# Reshaping a helical minibinder for a radical SAM protein

Target, a radical SAM protein from Bacillota (possibly one domain of it): MKNFDKEQYESDFNSLHHILNMYQRNHLFQDATPLTLSFLVTNRCNLRCKHCFNHDVDKSLIEKVRKELTLDEIEKMSKSMGFFLNALLCGGEPFLREDLYEIVRLFRMNNHAKAFSSSTNGQLTDKIIKQMEHISNYSKYENYSLNFSFEGFENENDEIRGKGTFKKSIETWNECKKLNKIYGNIIQNVVVTMNSVNQETLPDFFKWVYETLKPDSVMMLLVRQSPRGGEYLKEVEPKNYENARKILEQYTLQGLNGRCDKPTTYIPASQYYYTNRTLKSGKREFMCYAGKHGAFIDFDGEVNVCEVFNDVTCNNKPVSMGNLRDYDMDFIKLWNSEQALKVKNMVNRHKVCEQCTHETEGILPSLYFEPNFFGIESIESNK

Starting binder, 63 residues: GREEFFAELDRQNEERMEKLLSAILEAAERGDKEGYRRELEKYLEFNREMFRAIEEFVERERR

Backbone model:
């Protein structure tokens, strides 16, 4: 392969093999902390995006929302947990939480977590820059992934996220680029949720993103759960998804020209390949490991196997593993409770899992067992 | 126990893992796309075998 760096490949491969071992060995034991944590640090948000599934994010109700976990509660929880690999610190808008950098610090100190990410709507420039400055300065040798949510060009984006939001996000994007020239440890990505409004223009938008914004990566999601603006937003044609994913694959592999020399390059391609097959067939083709490899923690300490299960009911009651506050913030005790085991047993058996395209809490680890994990079949070579 | 099981599993498969990685690196270095794919498939099967062995160990511990 052209420009193959054997030493770098060997290092990357050994890192992936080590990660795989952690997934294989950790999740089967009762005392194991899940390796992937999705934590909604707040349910507050400054926008009311049409595709959002968080119905409690009404600005008029902010003061009436259930109480967020305090930093002291989060510290207690972190001390009850062992090592975990990565944390997705999200919410409504995570940068409304002014102590976000302290949460990062706690997980690094107590759990040795290495990989952190947050998605942002990009509107709160000063808050975002202030928090990112703290995070970047505190942890100079560790990267933080900042995922800017865009829903297409200005017209499509602003239809979904609100008037003026595209321009403001670009402003914040540029300010973060300036900050990153100082610190060098911000991974700055674009995340797009394909929907009925933007599905046909995303190939052109992705080209523009790569050529103009020059992000570290671009991720594509699907609208899921119950979007605020209506179910029509979920009406995505598999052909449009396929067209868009092929553009992402071309740019993700830019400069590779038939190379398969970086094992981690294929994880996004494998996700898009299987998502496309699920859209075409209506059936998910792989085992989900939510409730084993990954956990979801809501802003108020409610725990589930994944974010999608927040919409699941059983006997007209919301499905939940329980609330951390009822367990004195002891995550492992909650995680291994009788109720938690009942919820874990619903994974792969509940109809919500049958067509699921959710990629974070449970799907990524399962890709380690698929022939396409390294992207061989999902990266079309046209040979 | 658990630590003993994993230490033994690692010892039993150390040489196999080294051979798998070497074959992958050689195929990638020479630009052999089909060879690279074949060797990578062997690595994926090796991982499935390891996962199955771990599952069997956990099943025995529950009994």
């Amino acid at each position: 392969m052209k420009n193959f760096d054997k030493e770098q490949y060997e290092s990357d491969f050994n890192s992936l093999h080590h990660i795989l071992n952690m997934y294989q060995r950790n999740h089967l034991f009762q005392d194991a902390t899940p390796l992937t944590l999705s934590f909604l640090v707040t349910n507050r948000c400054n926008l009311r995006c049409k595709h959002c599934f968080n119905h409690d994010v009404d600005k008029s109700l902010i003061e009436k929302v259930r109480k967020e976990l305090t930093l002291d509660e989060i510290e207690k929880m972190s001390k009850s947990m062992g090592f975990f690999l990565n944390a997705l610190l999200c919410g409504g808008e995570p940068f409304l939480r002014e102590d976000l950098y302290e949460i990062v610090r706690l997980f690094r100190m107590n759990n040795h977590a290495k990989a952190f990410s947050s998605s942002t709507n990009g509107q709160l420039t000063d808050k975002i820059i202030k928090q990112m400055e703290h995070i970047s300065n505190y942890s100079k040798y560790e990267n933080y992934s900042l995922n800017f949510s865009f829903e297409g060009f200005e017209n499509e984006n602003d239809e979904i996220r609100g008037k003026g939001t595209f321009k403001k996000s670009i402003e914040t994007w540029n300010e973060c680029k300036k900050l990153n020239k100082i610190y060098g440890n911000i991974i700055q990505n674009v995340v797009v949720t394909m929907n009925s409004v933007n599905q046909e223009t995303l190939p052109d938008f992705f080209k523009w993103v790569y050529e103009t914004l020059k992000p570290d990566s671009v991720m594509m999601l699907l609208v899921r759960q119950s979007p605020r603006g209506g179910e029509y937003l979920k009406e995505v044609e598999p052909k449009n998804y396929e067209n868009a994913r092929k553009i992402l694959e071309q740019y993700t592999l830019q400069g590779l020209n038939g190379r398969c020399d970086k094992p981690t390059t294929y994880i996004p391609a494998s996700q898009y390949y299987y998502t496309n097959r699920t859209l075409k067939s209506g059936k998910r083709e792989f085992m989900c490991y939510a409730g084993k490899h990954g956990a979801f923690i809501d802003f108020d300490g409610e725990v589930n196997v994944c974010e999608v299960f927040n919409d699941v009911t059983c006997n007209n009651k919301p499905v939940s593993m329980g609330n951390l506050r009822d367990y004195d913030m002891d995550f492992i005790k909650l995680w291994n409770s009788e109720q938690a085991l009942k919820v874990k047993n619903m994974v792969n058996r509940h109809k919500v899992c049958e067509q699921c395209t959710h990629e974070t809490e449970g799907i990524l680890p399962s890709l380690y067992f698929e022939p396409n994990f390294f992207g061989i079949e999902s990266i079309e070579s046209n040979k | 126990g658990r630590e003993e099981f994993f230490a033994e599993l690692d010892r039993q498969n150390e040489e196999r893992m080294e051979k798998l990685l070497s074959a992958i690196l050689e195929a990638a270095e020479r630009g052999d796309k089909e060879g690279y794919r074949r060797e990578l498939e062997k690595y994926l099967e090796f991982n499935r075998e390891m996962f199955r062995a771990i599952e069997e160990f956990v099943e025995r511990e529950r009994r």

The binder's two helices lie across the target's N-terminal region, from Phe4 to Phe29, and reach target segments around Cys260 and Phe369. All structures here are computed, and every binding outcome is inferred from them without measurement.

Each step changes binder residues in the best design so far and is compared with that design.

## Step 1

Leu21→Arg, Ile24→Gln and Gly31→Ala are predicted to bind far worse and are dropped. On helix 1, Leu21 and Ile24 normally cover target Phe13, with Ile24 also against target Tyr9; loop residue Gly31 has no lasting contact. The variant cannot be placed reliably, plausibly because polar side chains suit this aromatic patch poorly.

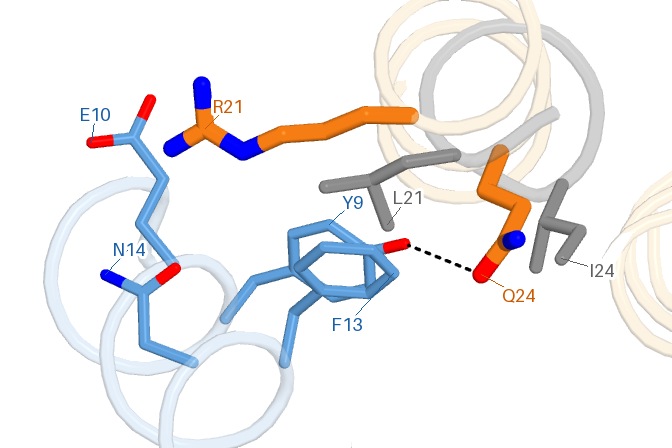
Leu21→Arg and Ile24→Gln near target Tyr9, Glu10 and Phe13, with old side chains gray, new ones orange and target residues blue. Here and below, any dashes link polar atoms that lie close in one sampled model; the description keeps to bonds found in a majority of the models.

## Step 2

Glu41→Gln, Tyr43→Phe and Phe51→Gln, all on helix 2, are predicted to diminish binding sharply and are discarded. No dependable pose emerges. Glu41 only grazes the target, but Tyr43 needs its hydroxyl to hydrogen-bond with target His17, and Phe51 rests against target Gln24, His27 and Phe369. Losing the hydroxyl or that nonpolar cover could be responsible.

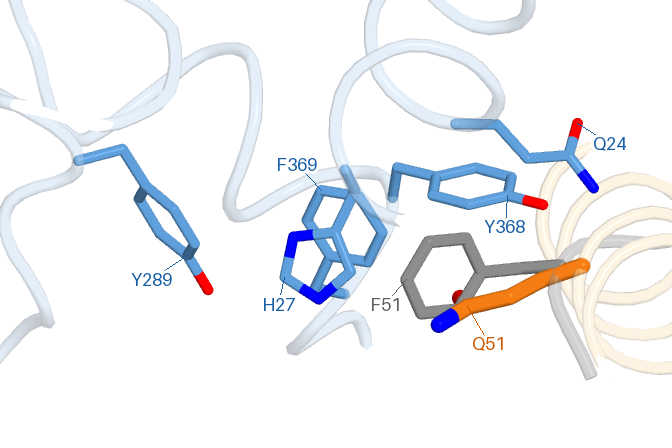
Phe51→Gln beside target Gln24, His27, Tyr289 and Phe369.

## Step 3

With Asp10→Glu, Arg37→His and Phe57→Tyr, the binder is predicted to bind much worse, so none stays. Asp10 on helix 1 forms a salt bridge with target Arg25. On helix 2, Arg37 leans on target Ile376, while Phe57 makes no consistent contact. The changes are fairly mild, and without a trustworthy pose the loss goes unexplained.

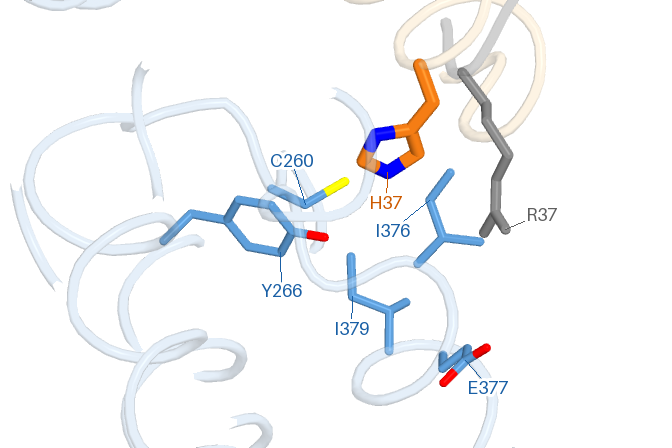
Arg37→His near target Cys260, Ile376 and Glu377.

## Step 4

Arg37→Asp, Glu41→Tyr and Phe57→Val are predicted to bind far worse and are set aside. The variant's placement is uncertain. Aspartate, like histidine, lacks the long chain that Arg37 lays against target Ile376, and it brings negative charge near target Glu377. That may matter, though position 57 changes in both steps too.

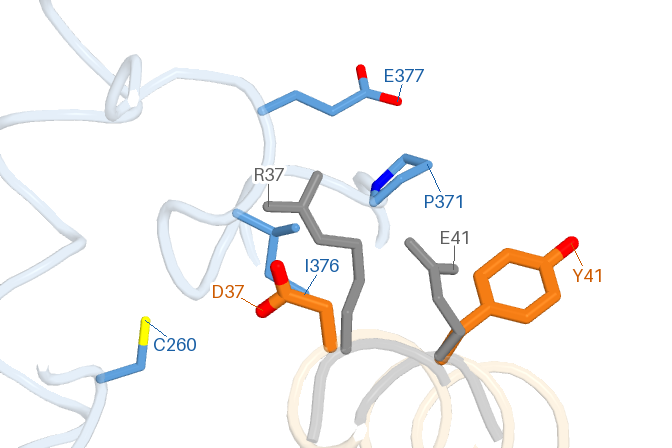
Arg37→Asp and Glu41→Tyr, laid onto the earlier pose, near target Pro371, Ile376 and Glu377.

## Step 5

Glu29→Arg, Glu41→Tyr and Asn47→Val are predicted to diminish binding greatly, leaving the starting design in place. No credible pose is found. Glu29 on helix 1 pairs with target Lys6, which an arginine would be expected to repel. Asn47 on helix 2 has a backbone hydrogen bond with target Gln24, and β-branched valine may unsettle the helix there.

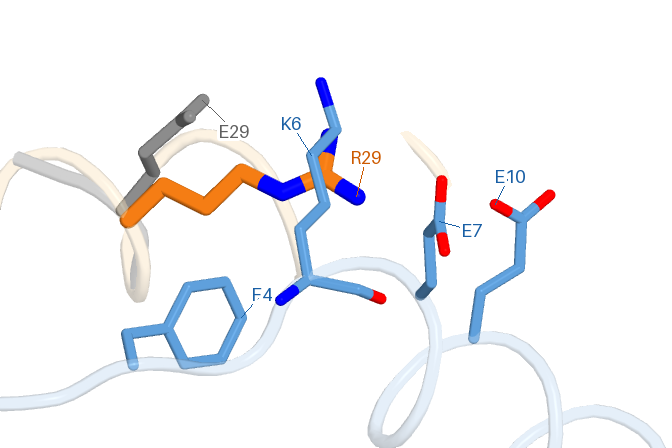
Glu29→Arg, laid onto the earlier pose, near target Phe4, Lys6 and Glu10.

## Step 6

Phe6→Leu, Asn13→Glu and Arg60→Lys are predicted to bind far better, and all are carried forward. On helix 1, Leu6 trades phenylalanine's contacts with target Arg25 and Phe29 for target Leu28, which binder Phe5 now joins. Asn13 had no stable partner, whereas Glu13 hydrogen-bonds to target His17 and Asn21. Position 60 on helix 2 stays disengaged. The new bonds and the nonpolar cluster may both help.

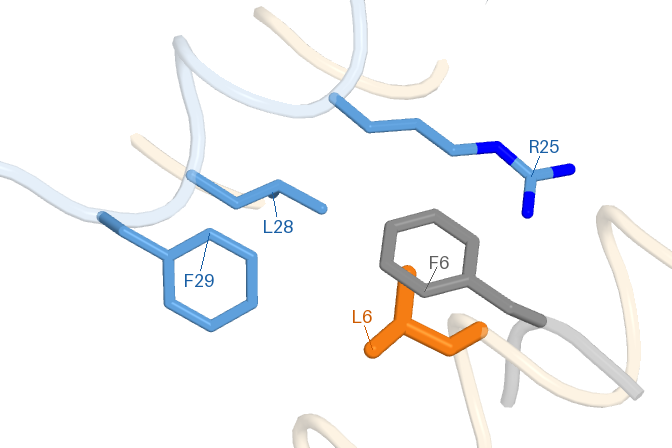
Phe6→Leu beside target Arg25, Leu28 and Phe29.

## Step 7

Ala28→Gly, Glu41→Arg and Phe51→Leu are predicted to boost binding and are kept. Gly28 on helix 1 loosens alanine's contact with target Phe4, and Leu51 retains target Tyr289 and Phe369 but gives up Gln24. Arg41 just reaches target Glu377, while binder Arg37 gains a salt bridge to target Glu380. Better charge matching along this acidic stretch may outweigh the lost contacts.

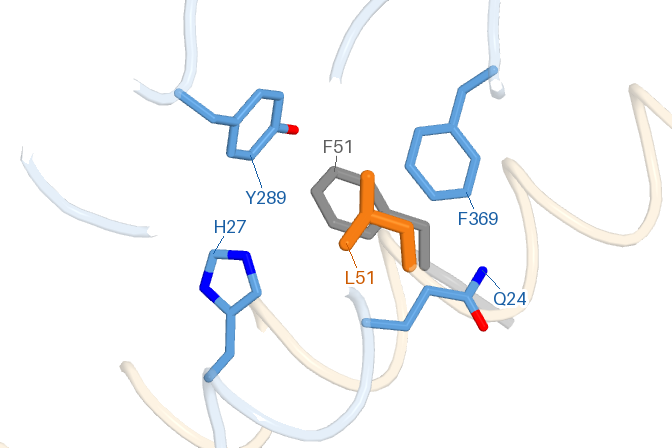
Phe51→Leu among target Gln24, His27, Tyr289 and Phe369.

## Step 8

Glu29→Asp, Leu44→Ile and Leu51→Met are predicted to bind much worse and are rejected. All three positions switch partners. Asp29 loses the salt bridge to target Lys6 and meets target Cys260. On helix 2, Ile44 leaves target Pro371 and Phe373 for Ile379, and Met51 leaves target Tyr289 and Phe369 for Gln24 and Leu28. This suggests the whole binder is seated differently, with no single change clearly responsible.

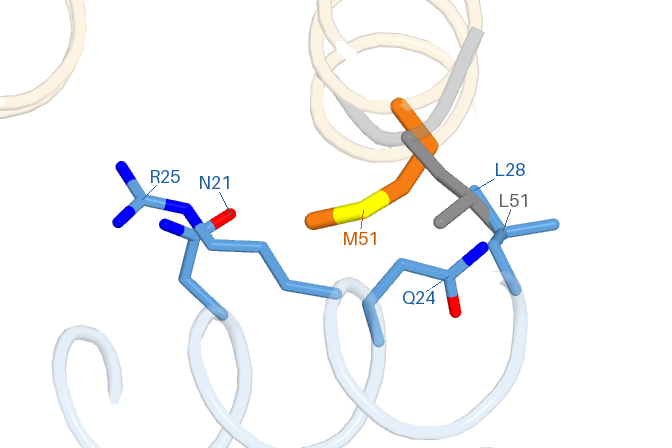
Leu51→Met near target Gln24, Arg25 and Leu28, with the old binder laid onto the new pose.

## Step 9

After Tyr36→Phe, Met50→Lys and Leu51→Phe, all on helix 2, the design is predicted to bind better and becomes the best design so far. Phe36 gives up tyrosine's hydrogen bonds to target Tyr9 and the Asp261 backbone, but stays against Tyr9 and adds target Phe4. Where Met50 only brushed target Gln24, Lys50 hydrogen-bonds to it and to target Asn21. The restored Phe51 adds target His27. Lysine's amine and the broader aromatic contact are both plausible contributors.

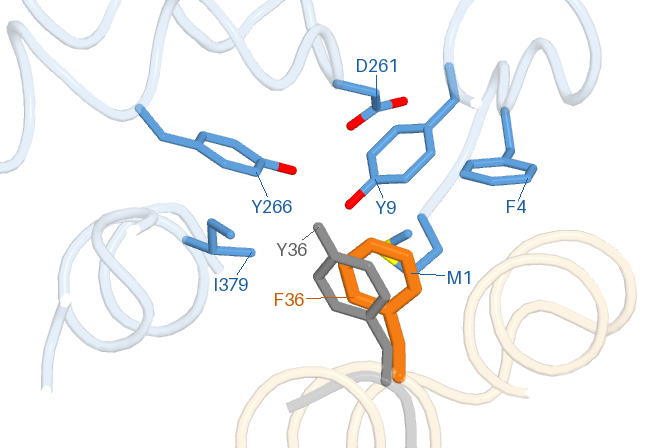
Tyr36→Phe near target Phe4, Tyr9 and Asp261.

## Step 10

Leu25→Gly, Tyr43→Phe and Val58→Leu are predicted to diminish binding severely and are not retained. Leu25 on helix 1 nestles among target Phe4, Lys6, Tyr9 and Glu10, which glycine only skims. Phe43 remains beside target His17 but loses the hydrogen bond, along with its contacts to target Phe13 and Phe374. Leu58 on helix 2 meets target Leu28 as valine did, so the first two changes are likelier causes.

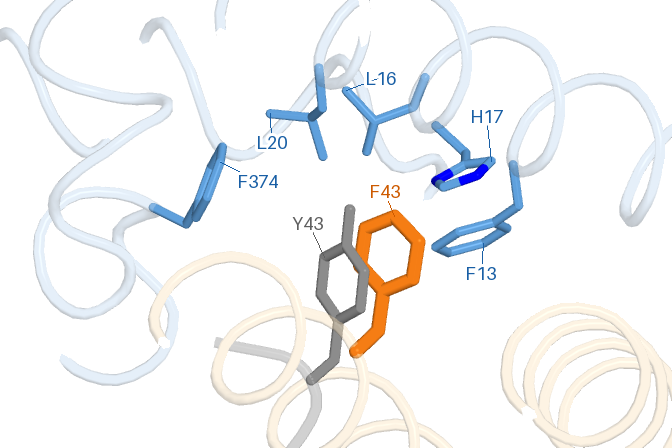
Tyr43→Phe beside target Phe13, Leu16, His17 and Leu20.

## Step 11

Glu13→Arg, Asn47→Arg and Arg48→Lys are predicted to bind far worse and are abandoned. Arg13 loses glutamate's hydrogen bonds to target His17 and Asn21, and Lys48 on helix 2 weakens the contact with target Pro371. Arg47 adds hydrogen bonds around target Leu20, Asn21 and Gln24, but the pose shifts and binder Asp10 loses its salt bridge to target Arg25. The new bonds apparently cannot make up for these losses.

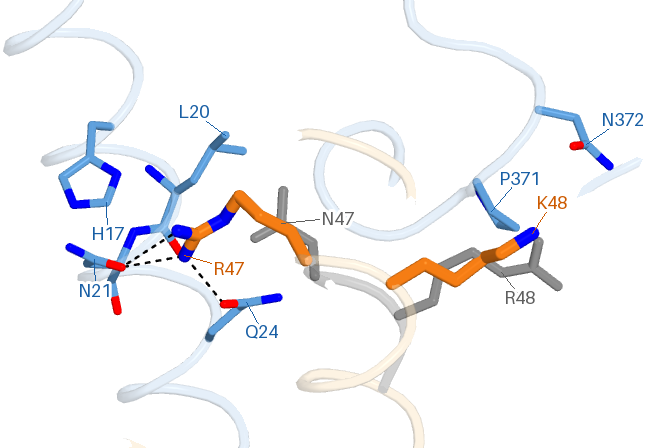
Asn47→Arg and Arg48→Lys near target Leu20, Asn21, Gln24 and Pro371.

## Step 12

Leu25→Phe, Phe36→Tyr and Leu40→Gly are predicted to diminish binding steeply, and the best design so far stands. The complex cannot be modelled with confidence. Phenylalanine may crowd the site Leu25 fills, while Gly40 removes a helix 2 contact with target Ile376 and may weaken the helix. Tyr36 was tolerated earlier, making it a weaker suspect.

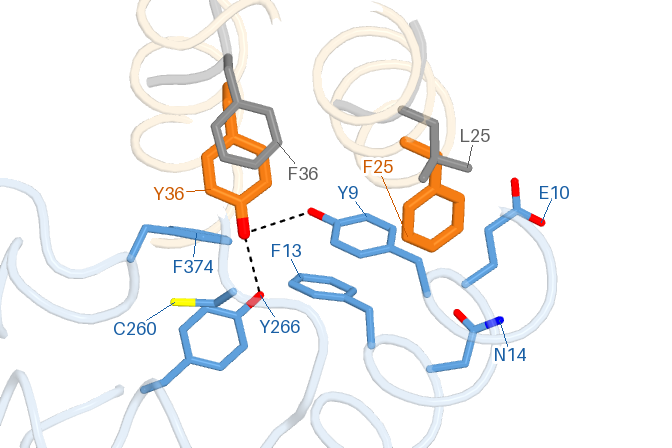
Phe36→Tyr and Leu25→Phe near target Tyr9, Glu10, Phe13 and Cys260.

## Step 13

With Leu25→Asp, Asn47→Asp and Lys50→Met, the binder is predicted to bind much worse, and all three are dropped. No reliable pose results. Asp25 would put charge against target Phe4 and Tyr9, near acidic Glu10, and Asp47 would put it against target Leu20. Both could be costly to bury. Met50, present in earlier designs, cannot make lysine's hydrogen bonds.

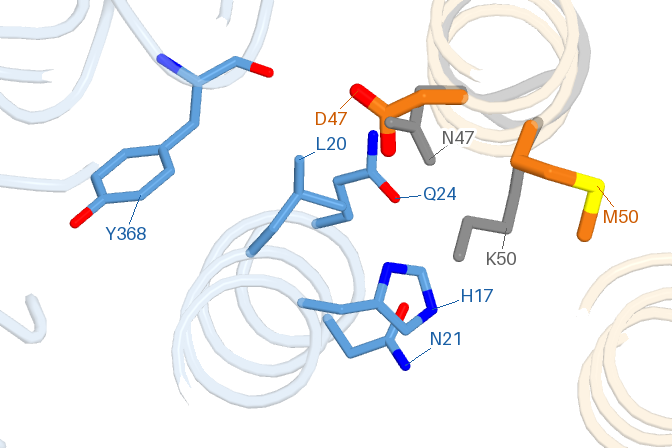
Asn47→Asp and Lys50→Met, laid onto the earlier pose, near target Leu20, Asn21 and Gln24.

## Step 14

Gly31→Gln, Lys33→Trp and Arg41→Phe are predicted to boost binding and are adopted. Gln31 in the loop remains marginal, near target Asn3. On helix 2, Lys33 met target Met1, whereas Trp33 spreads across target Phe4, Arg259 and Asp261. Phe41 keeps arginine's contact with target Ile376 and adds Glu377 and Ser378. The added ring surface plausibly offsets binder Arg37 losing its salt bridge to target Glu380.

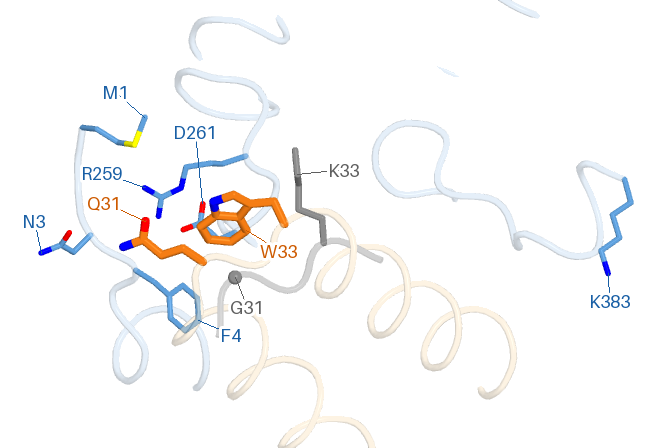
Lys33→Trp and Gly31→Gln near target Asn3, Phe4, Arg259 and Asp261.

## The resulting design

The best design overall carries the changes from steps 6, 7, 9 and 14. Its interface is confidently modelled, and it is predicted to bind far better than the start.

Final sequence: GREEFLAELDRQEEERMEKLLSAILEAGERQDWEGFRRELFKYLEFNREKFRAIEEFVEKERR

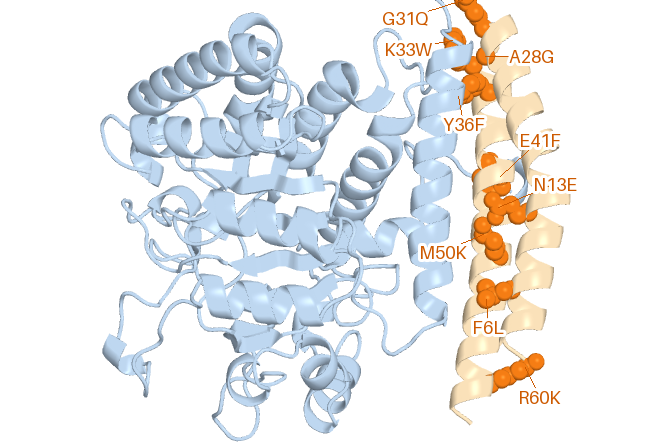
The final complex, with the target pale blue, the binder pale orange and side chains differing from the start as orange spheres.

## What this target wants

The predictions favor nonpolar cover for target Phe4, Tyr9 and Phe13, supplied by binder Leu21, Ile24, Leu25, Trp33 and Phe36. Binder Leu40, Phe41 and Leu44 cover the target stretch from Pro371 to Ser378, and Phe or Leu at binder position 51 suits target Tyr289 and Phe369. Nonpolar binder residues 5, 6, 54, 57 and 58 surround target Leu28.

The favored designs also have matched polar partners: binder Asp10 for target Arg25, Glu29 for target Lys6, Glu13 and the Tyr43 hydroxyl for target His17, and Lys50 for target Asn21. They all retain binder Arg37 and Asn47.

The predictions argue against charge or polarity in the nonpolar core, glycine at binder positions 25 and 40, a larger residue at 25, removing the Tyr43 hydroxyl, and reversing or shortening Glu29. Because changes always came in threes, each preference remains an inference.